Interviewer: A glutamate stands out among the leucines and aromatic residues at this site on our target, a MafI family immunity protein from Streptococcus. The binder is a nanobody, and numbering runs sequentially along each chain rather than by an antibody scheme.

The target sequence is: MILQCEALISEVVLEYKVSIPPADYNTINNYLAHGEWGLAFELLCTVLEQDEIRITSVNYEKLVKLGTYFEYDSILWDGIQIVYSK

The starting nanobody is: QVQLQESGGGLVQAGGSLRLSCAASGISFSLTTVAWYRQTPGKQRERIAIIFIVGRIFYVDSVKGRFTISRDDAKNTMYLQMNSLIPEDTAVYYCNLEYHGSSGAQRFWGRGTQVTVSS

The predicted pose of the binder on its target:
């Protein structure tokens, strides 16, 4: 069974496009376009934490599903800030 | 065929330093997450340092500030600089590569190099 990794990554990237630096946004999409979904995921997690972009719990769960699928260590996303109310 | 070879281990006095190297063949570091693990007899292998492909680095608390992981993708080699060594750092040190593809991870391990820190 193949998780729809490109779609899940794209959903999160698009939702936070305004907050993601344009260069990182373009690089993530370039990785996606070339089938490097693990790299796209890794960069997305890094940007969300580094730039202190707060995300919803729904989008955080998408990252957990992706990280589990790619078999990354959870340290990659443990530091991402979650918006708990709204 | 992917092969990893650690080097640079040995006996060192407490307070001393060592630099471990891990050379890879059959796979490019530029496509992998790289890490150092260590293991003492009777304990599980512990990841002590990791570099993700995008360059983020994490250390366990017991080595933070004393150990530095680095990679040289042109030489397909990674390093662990170990400073201010203490007897508790005595272990077999393993290099590890992980490729995270569409069907999960492929993991590759070195044979290990012994580090012994004498008091």
């Amino acid at each position: 069974m193949i998780l729809q990794c490109e779609a899940l990554i794209s959903e999160v990237v698009l939702e936070y496009k305004v907050s993601i630096p344009p260069a990182d946004y373009n690089t993530i999409n370039n990785y996606l376009a070339h089938g490097e979904w693990g790299l796209a995921f890794e960069l997305l997690c890094t940007v969300l934490e580094q730039d202190e972009i707060r995300i919803t719990s729904v989008n955080y769960e998408k990252l957990v599903k992706l990280g589990t699928y790619f078999e990354y260590d959870s340290i990659l996303w443990d530091g991402i800030q979650i918006v708990y109310s709204k | 065929q992917v092969q990893l070879q650690e080097s640079g281990g040995g006996l060192v006095q407490a307070g001393g330093s060592l630099r471990l190297s891990c050379a890879a063949s059959g796979i490019s570091f530029s496509l992998t997450t790289v890490a150092w693990y260590r293991q003492t007899p009777g304990k599980q292998r512990e990841r002590i340092a990791i570099i993700f492909i995008v360059g983020r680095i994490f250390y366990v608390d017991s080595v933070k500030g004393r150990f530095t992981i680095s990679r040289d993708d042109a030489k397909n080699t990674m390093y662990l600089q170990m400073n201010s060594l203490i007897p508790e750092d005595t272990a077999v040190y393993y290099c590890n590569l992980e490729y995270h593809g569409s069907s999960g991870a492929q993991r590759f391990w070195g044979r290990g190099t012994q580090v012994t820190v004498s008091s």

How do they meet?

Designer: Every structure and effect here is a prediction, with no binding measurements behind it. The nanobody's CDR2 covers that glutamate, Glu42, and the helical surface around it. CDR3 lies along target residues Tyr69 to Tyr72, and framework Arg47 forms a salt bridge with target Asp73. Each step is compared with the working design, meaning the best so far.

Interviewer: Does Phe52Gly + Arg56Ser + Phe58Ser + Ala105Val improve on the starting nanobody?

Designer: No, predicted binding declines sharply. In CDR2, Phe52 rests against target Glu42, Tyr72, Ile75 and Leu76, Arg56 pairs with target Glu49, and Phe58 covers target Ile75. In CDR3, Ala105 touches target Glu71. The variant has no reliable pose, plausibly because so much side chain disappears, though no single substitution can be blamed.

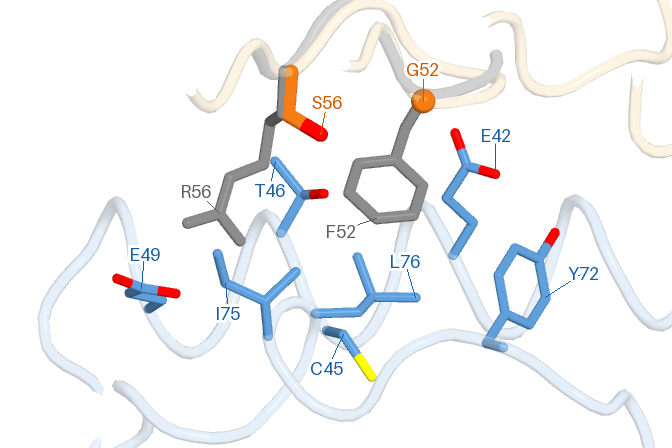
Arg56Ser and Phe52Gly laid onto the earlier pose, with old side chains gray, new ones orange, and target residues including Glu42, Glu49 and Tyr72 blue. Each close-up shows one of several predicted models, with close polar atoms joined by dashes; only those that persist from model to model count as bonds in the text.

Interviewer: Does Arg56Gln alone lose or gain affinity?

Designer: It loses predicted affinity. Arginine lies against target Thr46 and offers a positive charge to Glu49. Neutral glutamine cannot form that salt bridge, a likely cause, although the variant's placement is too uncertain to show new contacts.

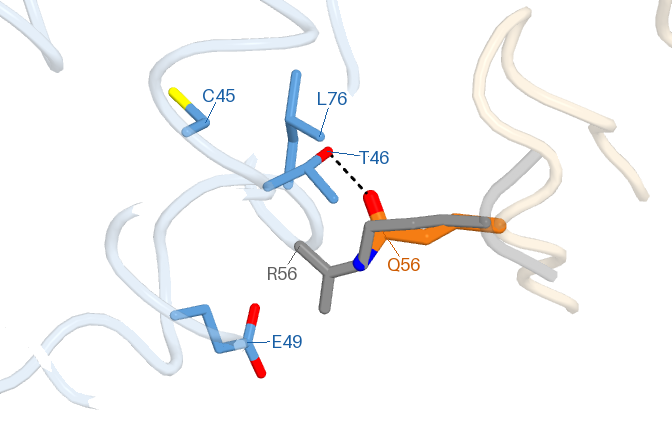
Arg56Gln beside target Thr46, Glu49 and Leu76.

Interviewer: True or false: Ile53Thr makes the nanobody a weaker binder.

Designer: False, it is predicted to be stronger, and it becomes the working design. This CDR2 residue keeps its contact with target Leu39 and its backbone hydrogen bond to Glu42. Threonine, branched like isoleucine but carrying a hydroxyl, adds a side-chain hydrogen bond to that glutamate, which probably explains the gain.

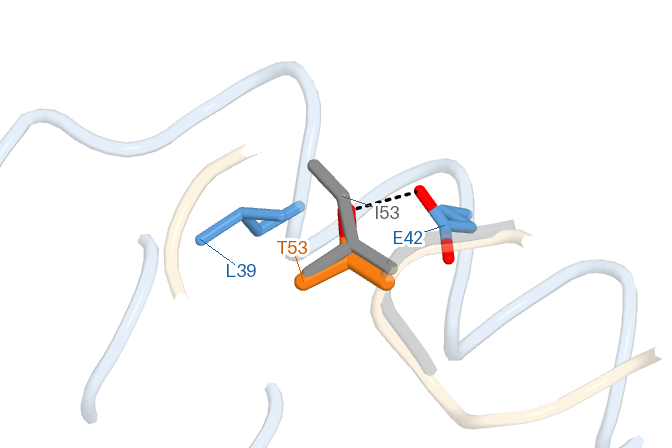
Ile53Thr beside target Leu39 and Glu42.

Interviewer: With Thr53 in place, what happens on introducing Arg56Gln?

Designer: Computed binding decreases again. Glutamine hydrogen-bonds to target Thr46 and Glu49, but gives up arginine's salt bridge to Glu49 and its bond to the target backbone at Leu76. The neutral contacts seem an inadequate exchange.

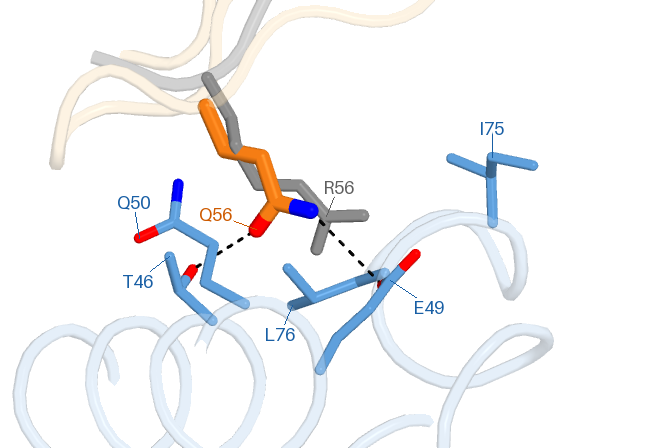
Arg56Gln with target Thr46, Glu49, Ile75 and Leu76.

Interviewer: Is binding improved by Leu31Met + Val54Leu + Ala105Asn?

Designer: No, it is expected to decline. In CDR1, Leu31 only brushes target Leu39, whereas methionine reaches Glu36. Asn105 leaves target Glu71 for Tyr69 and Phe70, and CDR3 rearranges its backbone bonds. In CDR2, Leu54 keeps target Glu42 and Leu43 but loses valine's contact with Thr46. Either poorer fit there or the loop rearrangement could be responsible.

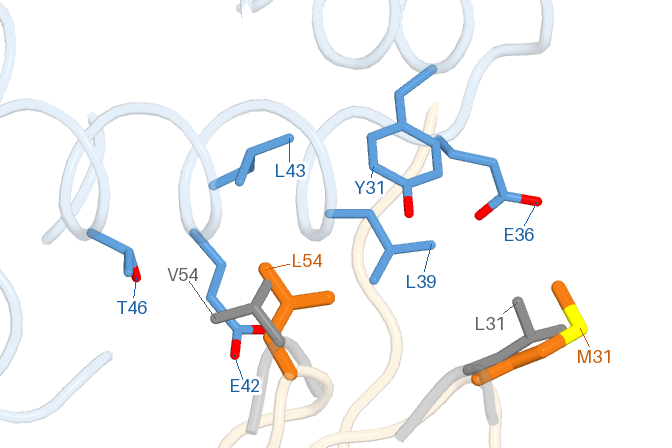
Val54Leu and Leu31Met near target Glu36, Leu39, Glu42, Leu43 and Thr46.

Interviewer: Does Thr33Val + Arg56Gln + Phe58Lys + Tyr99Arg lose or gain affinity?

Designer: It gains predicted affinity, and all four carry forward. Lys58 keeps phenylalanine's contact with target Ile75, bonds to its backbone, and takes over the salt bridge to Glu49. That may make Gln56 affordable, hydrogen-bonding to target Thr46 and Glu49 while lysine supplies the charge. CDR1 position 33 remains marginal, and CDR3 position 99 loses its bond to target Glu36. The step cannot divide the credit.

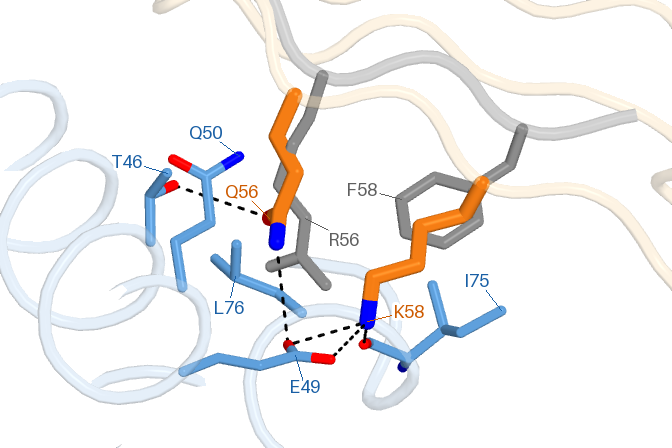
Arg56Gln and Phe58Lys beside target Thr46, Glu49 and Ile75.

Interviewer: True or false: Glu98Leu + Ser102Gly + Ser103Leu + Ala105Tyr weakens binding.

Designer: True, modelled binding becomes much weaker. Within CDR3, Leu98 gains contact with target Tyr72, Gly102 bonds to target Gly35, and Tyr105 bonds to target Glu71. But the nanobody's His100 loses its bond to the target's Phe70 backbone, and its Arg107 loses a salt bridge to Glu71. The new contacts may displace more valuable ones.

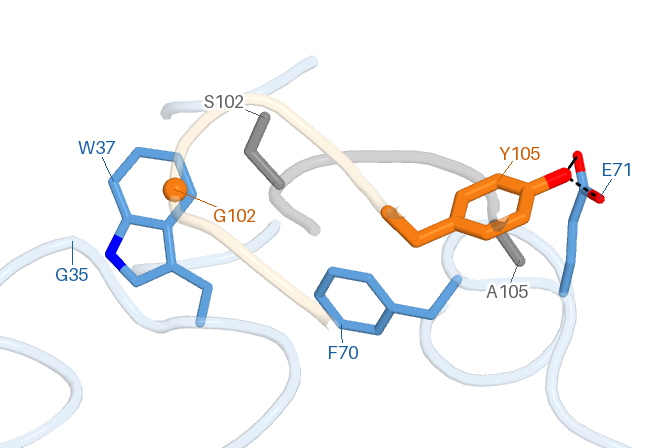
Ala105Tyr and Ser102Gly near target Gly35, Trp37, Phe70 and Glu71.

Interviewer: What happens with Val33Tyr?

Designer: Predicted binding decreases. Valine only grazes target Glu42 and Tyr72, while tyrosine settles against Tyr72. That added contact does not explain the loss, though a large ring might crowd its neighbours.

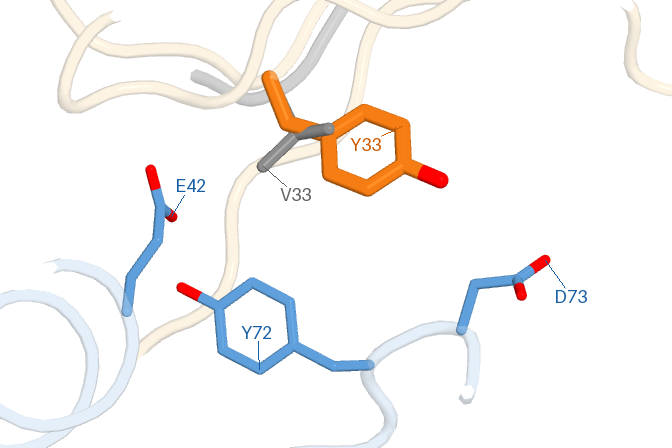
Val33Tyr beside target Glu42, Tyr72 and Asp73.

Interviewer: Does Phe52Tyr + Lys58Glu + Gly101Thr + Ala105Arg improve on the working design?

Designer: No, computed binding is on a par, so none is kept. The pose shifts, with Tyr52 adding hydrogen bonds to target Asp73 and Arg105 pairing with target Glu71, while Thr101 in CDR3 stays peripheral. Meanwhile Glu58 forfeits the salt bridge to target Glu49, and Gln56 loses its bond to target Thr46. Gains and losses may cancel.

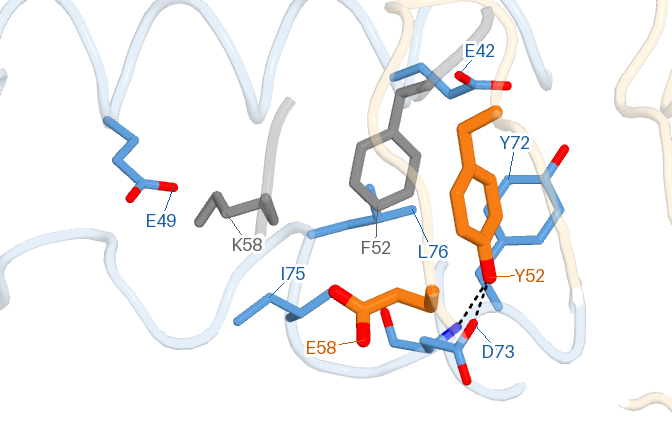
Phe52Tyr and Lys58Glu among target Glu42, Glu49, Tyr72, Asp73 and Ile75.

Interviewer: Is affinity lost or gained with Gln106Glu?

Designer: Neither, by prediction, and glutamine stays. This CDR3 position makes no lasting contact with the target in either form, which presumably lets the added charge pass unnoticed.

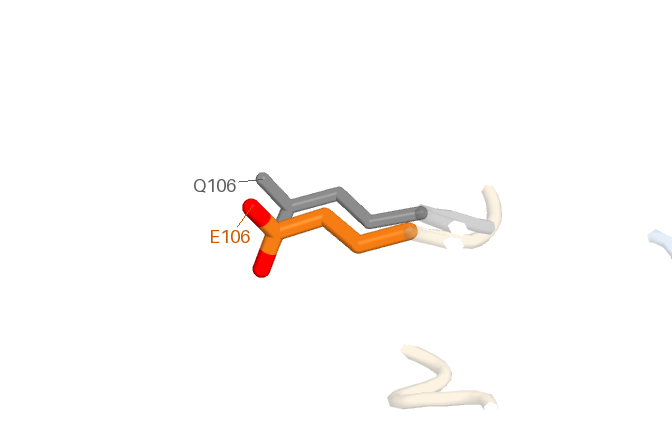
Gln106Glu, with no target residue close enough to draw.

Interviewer: True or false: His100Met + Gly101Gln + Ser102Leu + Ala105Asn gives a weaker binder.

Designer: True, it is predicted to be far weaker. Met100 still meets target Tyr72, but cannot reproduce histidine's hydrogen bond to the Phe70 backbone. Asn105 loses alanine's contact with target Glu71, and Gln101 finds no steady partner. Leu102 reaches target Trp37, apparently too little compensation.

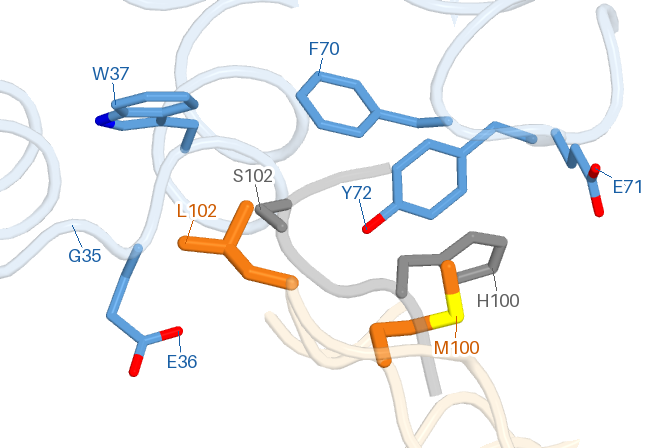
His100Met and Ser102Leu near target Trp37, Phe70 and Tyr72.

Interviewer: What does Ala105Ser do to binding?

Designer: Modelled binding decreases. Alanine's packing against target Glu71 gives way to a hydrogen bond with it. A hydroxyl must shed water to make such a bond, so the exchange may not pay.

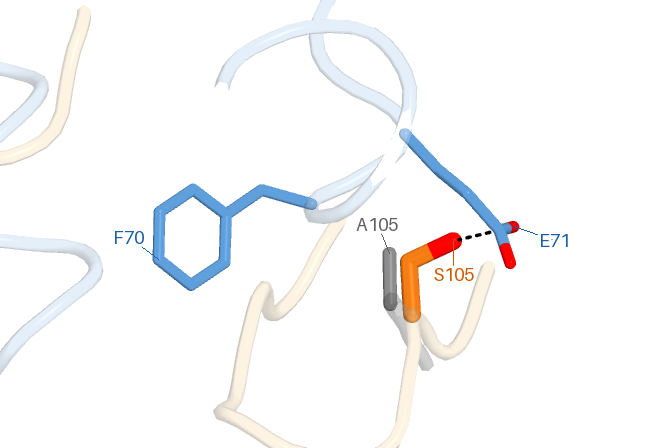
Ala105Ser beside target Phe70 and Glu71.

Interviewer: Does Glu98His + His100Asn + Gly104Tyr bind better?

Designer: No, predicted binding declines. His98 takes over the contacts His100 makes with target Phe70 and Tyr72, while Asn100 bonds to target Glu42 and Tyr72. Tyr104, also in CDR3, loses glycine's faint contacts around target Tyr69. With the main interactions replaced, the contacts offer no clear explanation.

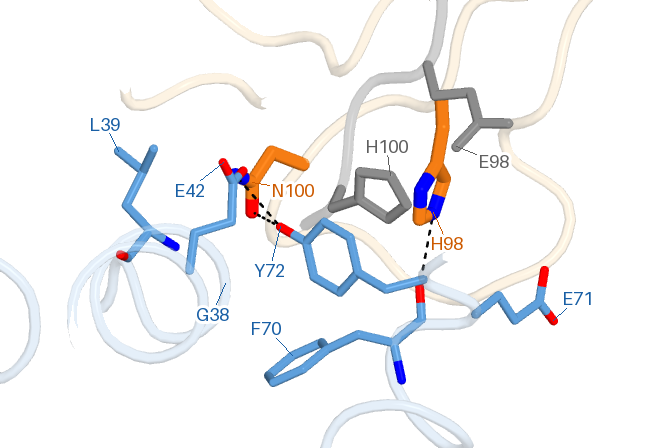
His100Asn and Glu98His among target Gly38, Glu42, Phe70 and Tyr72.

Interviewer: Does Phe52Arg lose or gain affinity?

Designer: It loses a great deal of predicted affinity, and no dependable binding arrangement emerges. Phenylalanine fits between target Glu42, Tyr72, Ile75 and Leu76. Despite the glutamate, that patch is largely hydrophobic, and probably suits an aromatic ring much better than a flexible, charged chain.

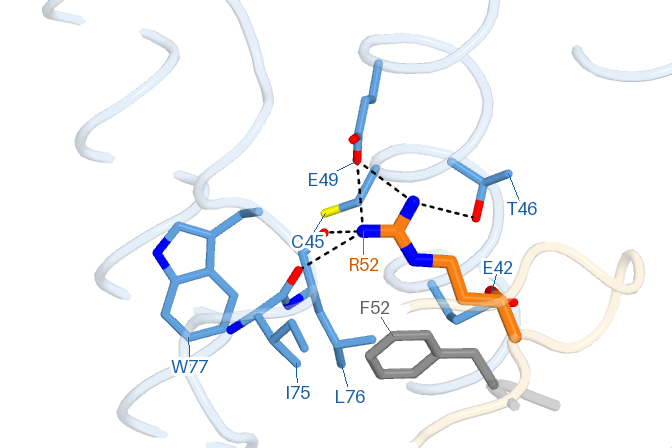
Phe52Arg near target Glu42, Ile75 and Leu76.

Interviewer: True or false: His100Asp + Gly101Tyr + Ala105Thr weakens binding.

Designer: True, computed binding is far weaker, and the variant cannot be placed with confidence. The substitutions alter residues that hold target Phe70, Glu71 and Tyr72. Aspartate cannot donate histidine's hydrogen bond and brings negative charge toward an acidic surface, though its companions may also hurt.

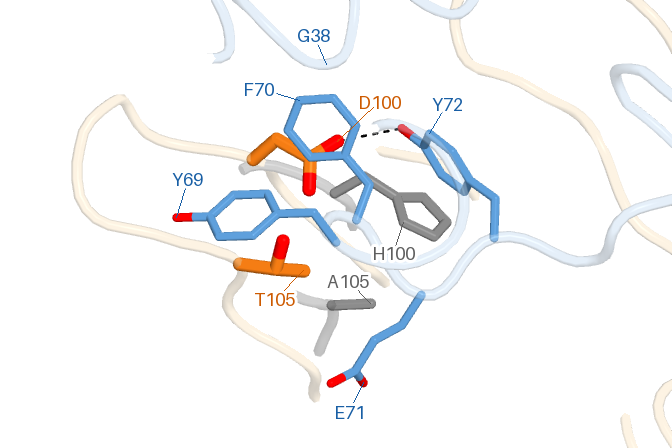
His100Asp and Ala105Thr near target Phe70, Glu71 and Tyr72.

Interviewer: What happens on introducing Phe52Leu + Lys58Arg + Ser102Arg + Arg107Gln?

Designer: Predicted binding decreases steeply, leaving no trustworthy pose. The nanobody gives up its ring at 52 and the charge at CDR3 position 107 that pairs with target Glu71. Both are plausible causes, but the new arginines cannot be cleared.

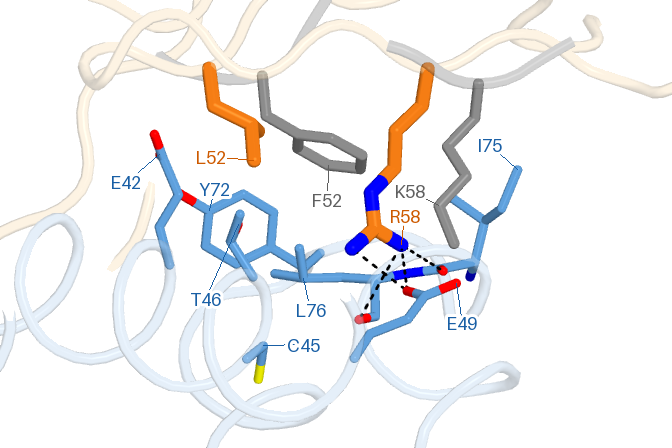
Phe52Leu and Lys58Arg near target Glu42, Glu49, Tyr72 and Ile75.

Interviewer: Is binding improved by Val33Tyr + Phe52Asn + Ser103Tyr + Ala105Tyr?

Designer: No, it is expected to decline greatly, and the pose is unresolved. Small, polar asparagine seems a poor replacement for phenylalanine against target Tyr72, Ile75 and Leu76. Val33Tyr is already unfavorable alone, while the share of the CDR3 tyrosines is unknown.

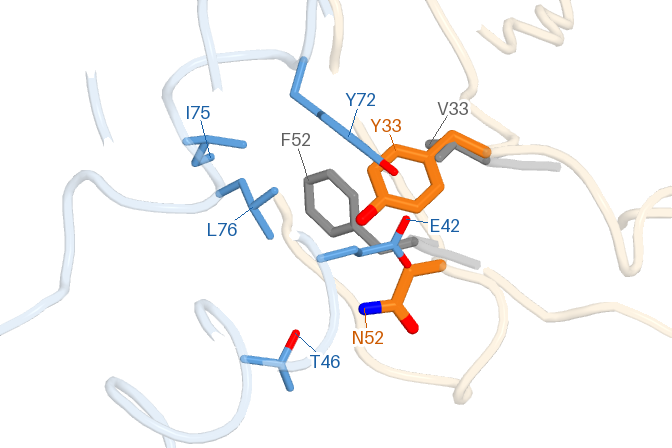
Phe52Asn and Val33Tyr laid onto the earlier pose, near target Glu42, Tyr72, Ile75 and Leu76.

Interviewer: Does Val54Ile + Glu98Asp + Ser102Asp lose or gain affinity?

Designer: It gains predicted affinity and becomes the working design. Ile54 keeps valine's contacts with target Glu42, Leu43 and Thr46, and may fill the space better while still branching next to the backbone, unlike leucine. Neither aspartate engages the target much, but the nanobody's Ala105 gains a backbone hydrogen bond to target Glu71. The benefit could come from packing, CDR3 shape or both.

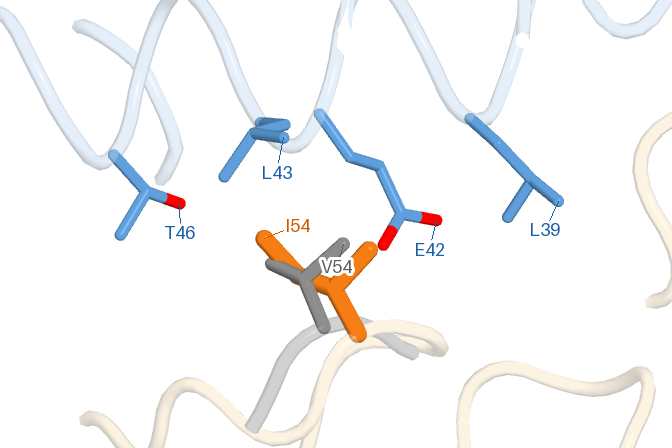
Val54Ile beside target Leu39, Glu42, Leu43 and Thr46.

Interviewer: True or false: Ala105Gly makes a weaker binder.

Designer: True, much weaker in the prediction. The backbone bond to target Glu71 disappears, and the nanobody's Ser103 and Gly104 lose their hold on target Tyr69. New contacts from its Arg47 and Asp102 do not make up for this. Glycine's flexibility may loosen the whole stretch.

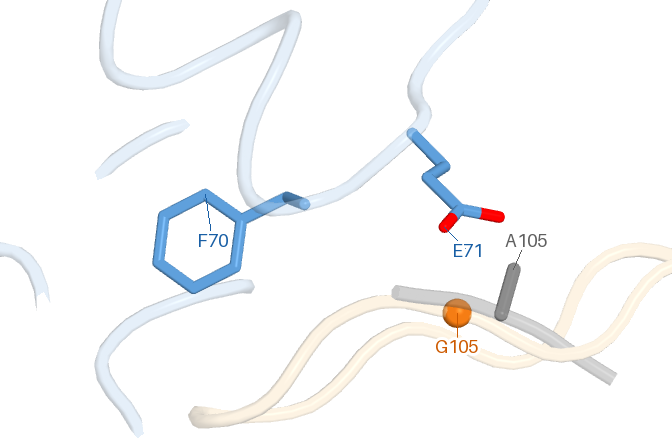
Ala105Gly beside target Phe70 and Glu71.

Interviewer: Which design comes out best overall?

Designer: The one carrying Thr33Val + Ile53Thr + Val54Ile + Arg56Gln + Phe58Lys + Glu98Asp + Tyr99Arg + Ser102Asp. Its predicted binding is far better than the starting nanobody's, with moderate confidence in the interface.

Its sequence is: QVQLQESGGGLVQAGGSLRLSCAASGISFSLTVVAWYRQTPGKQRERIAIIFTIGQIKYVDSVKGRFTISRDDAKNTMYLQMNSLIPEDTAVYYCNLDRHGDSGAQRFWGRGTQVTVSS

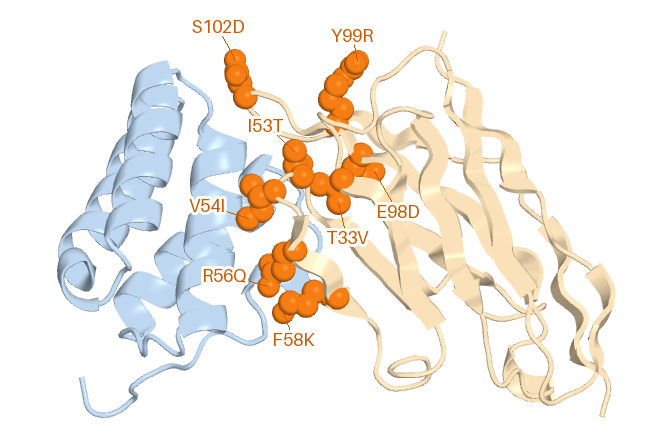
The whole final complex, with the target pale blue, the nanobody pale orange, and side chains that differ from the start as orange spheres.

Interviewer: So what does this target want from a binder?

Designer: In CDR2, the predictions favor an aromatic ring at 52 against target Tyr72, Ile75 and Leu76. Phenylalanine serves, and tyrosine is tolerated in one combination. They favor threonine at 53, bonding to target Glu42 through side chain and backbone, and isoleucine or valine at 54 against target Leu43 and Thr46. They also lean toward a positive partner for target Glu49, with Gln56 appearing in an improvement only alongside Lys58.

In CDR3, they favor histidine at 100 for the target's Phe70 backbone, alanine at 105 beside target Glu71, and arginine at 107 to pair with that glutamate, much as framework Arg47 pairs with target Asp73.

They argue against nonaromatic residues at 52, tyrosine at 33, glycine or serine at 105, and new CDR3 contacts bought at the expense of the existing hold on target Tyr69 to Tyr72.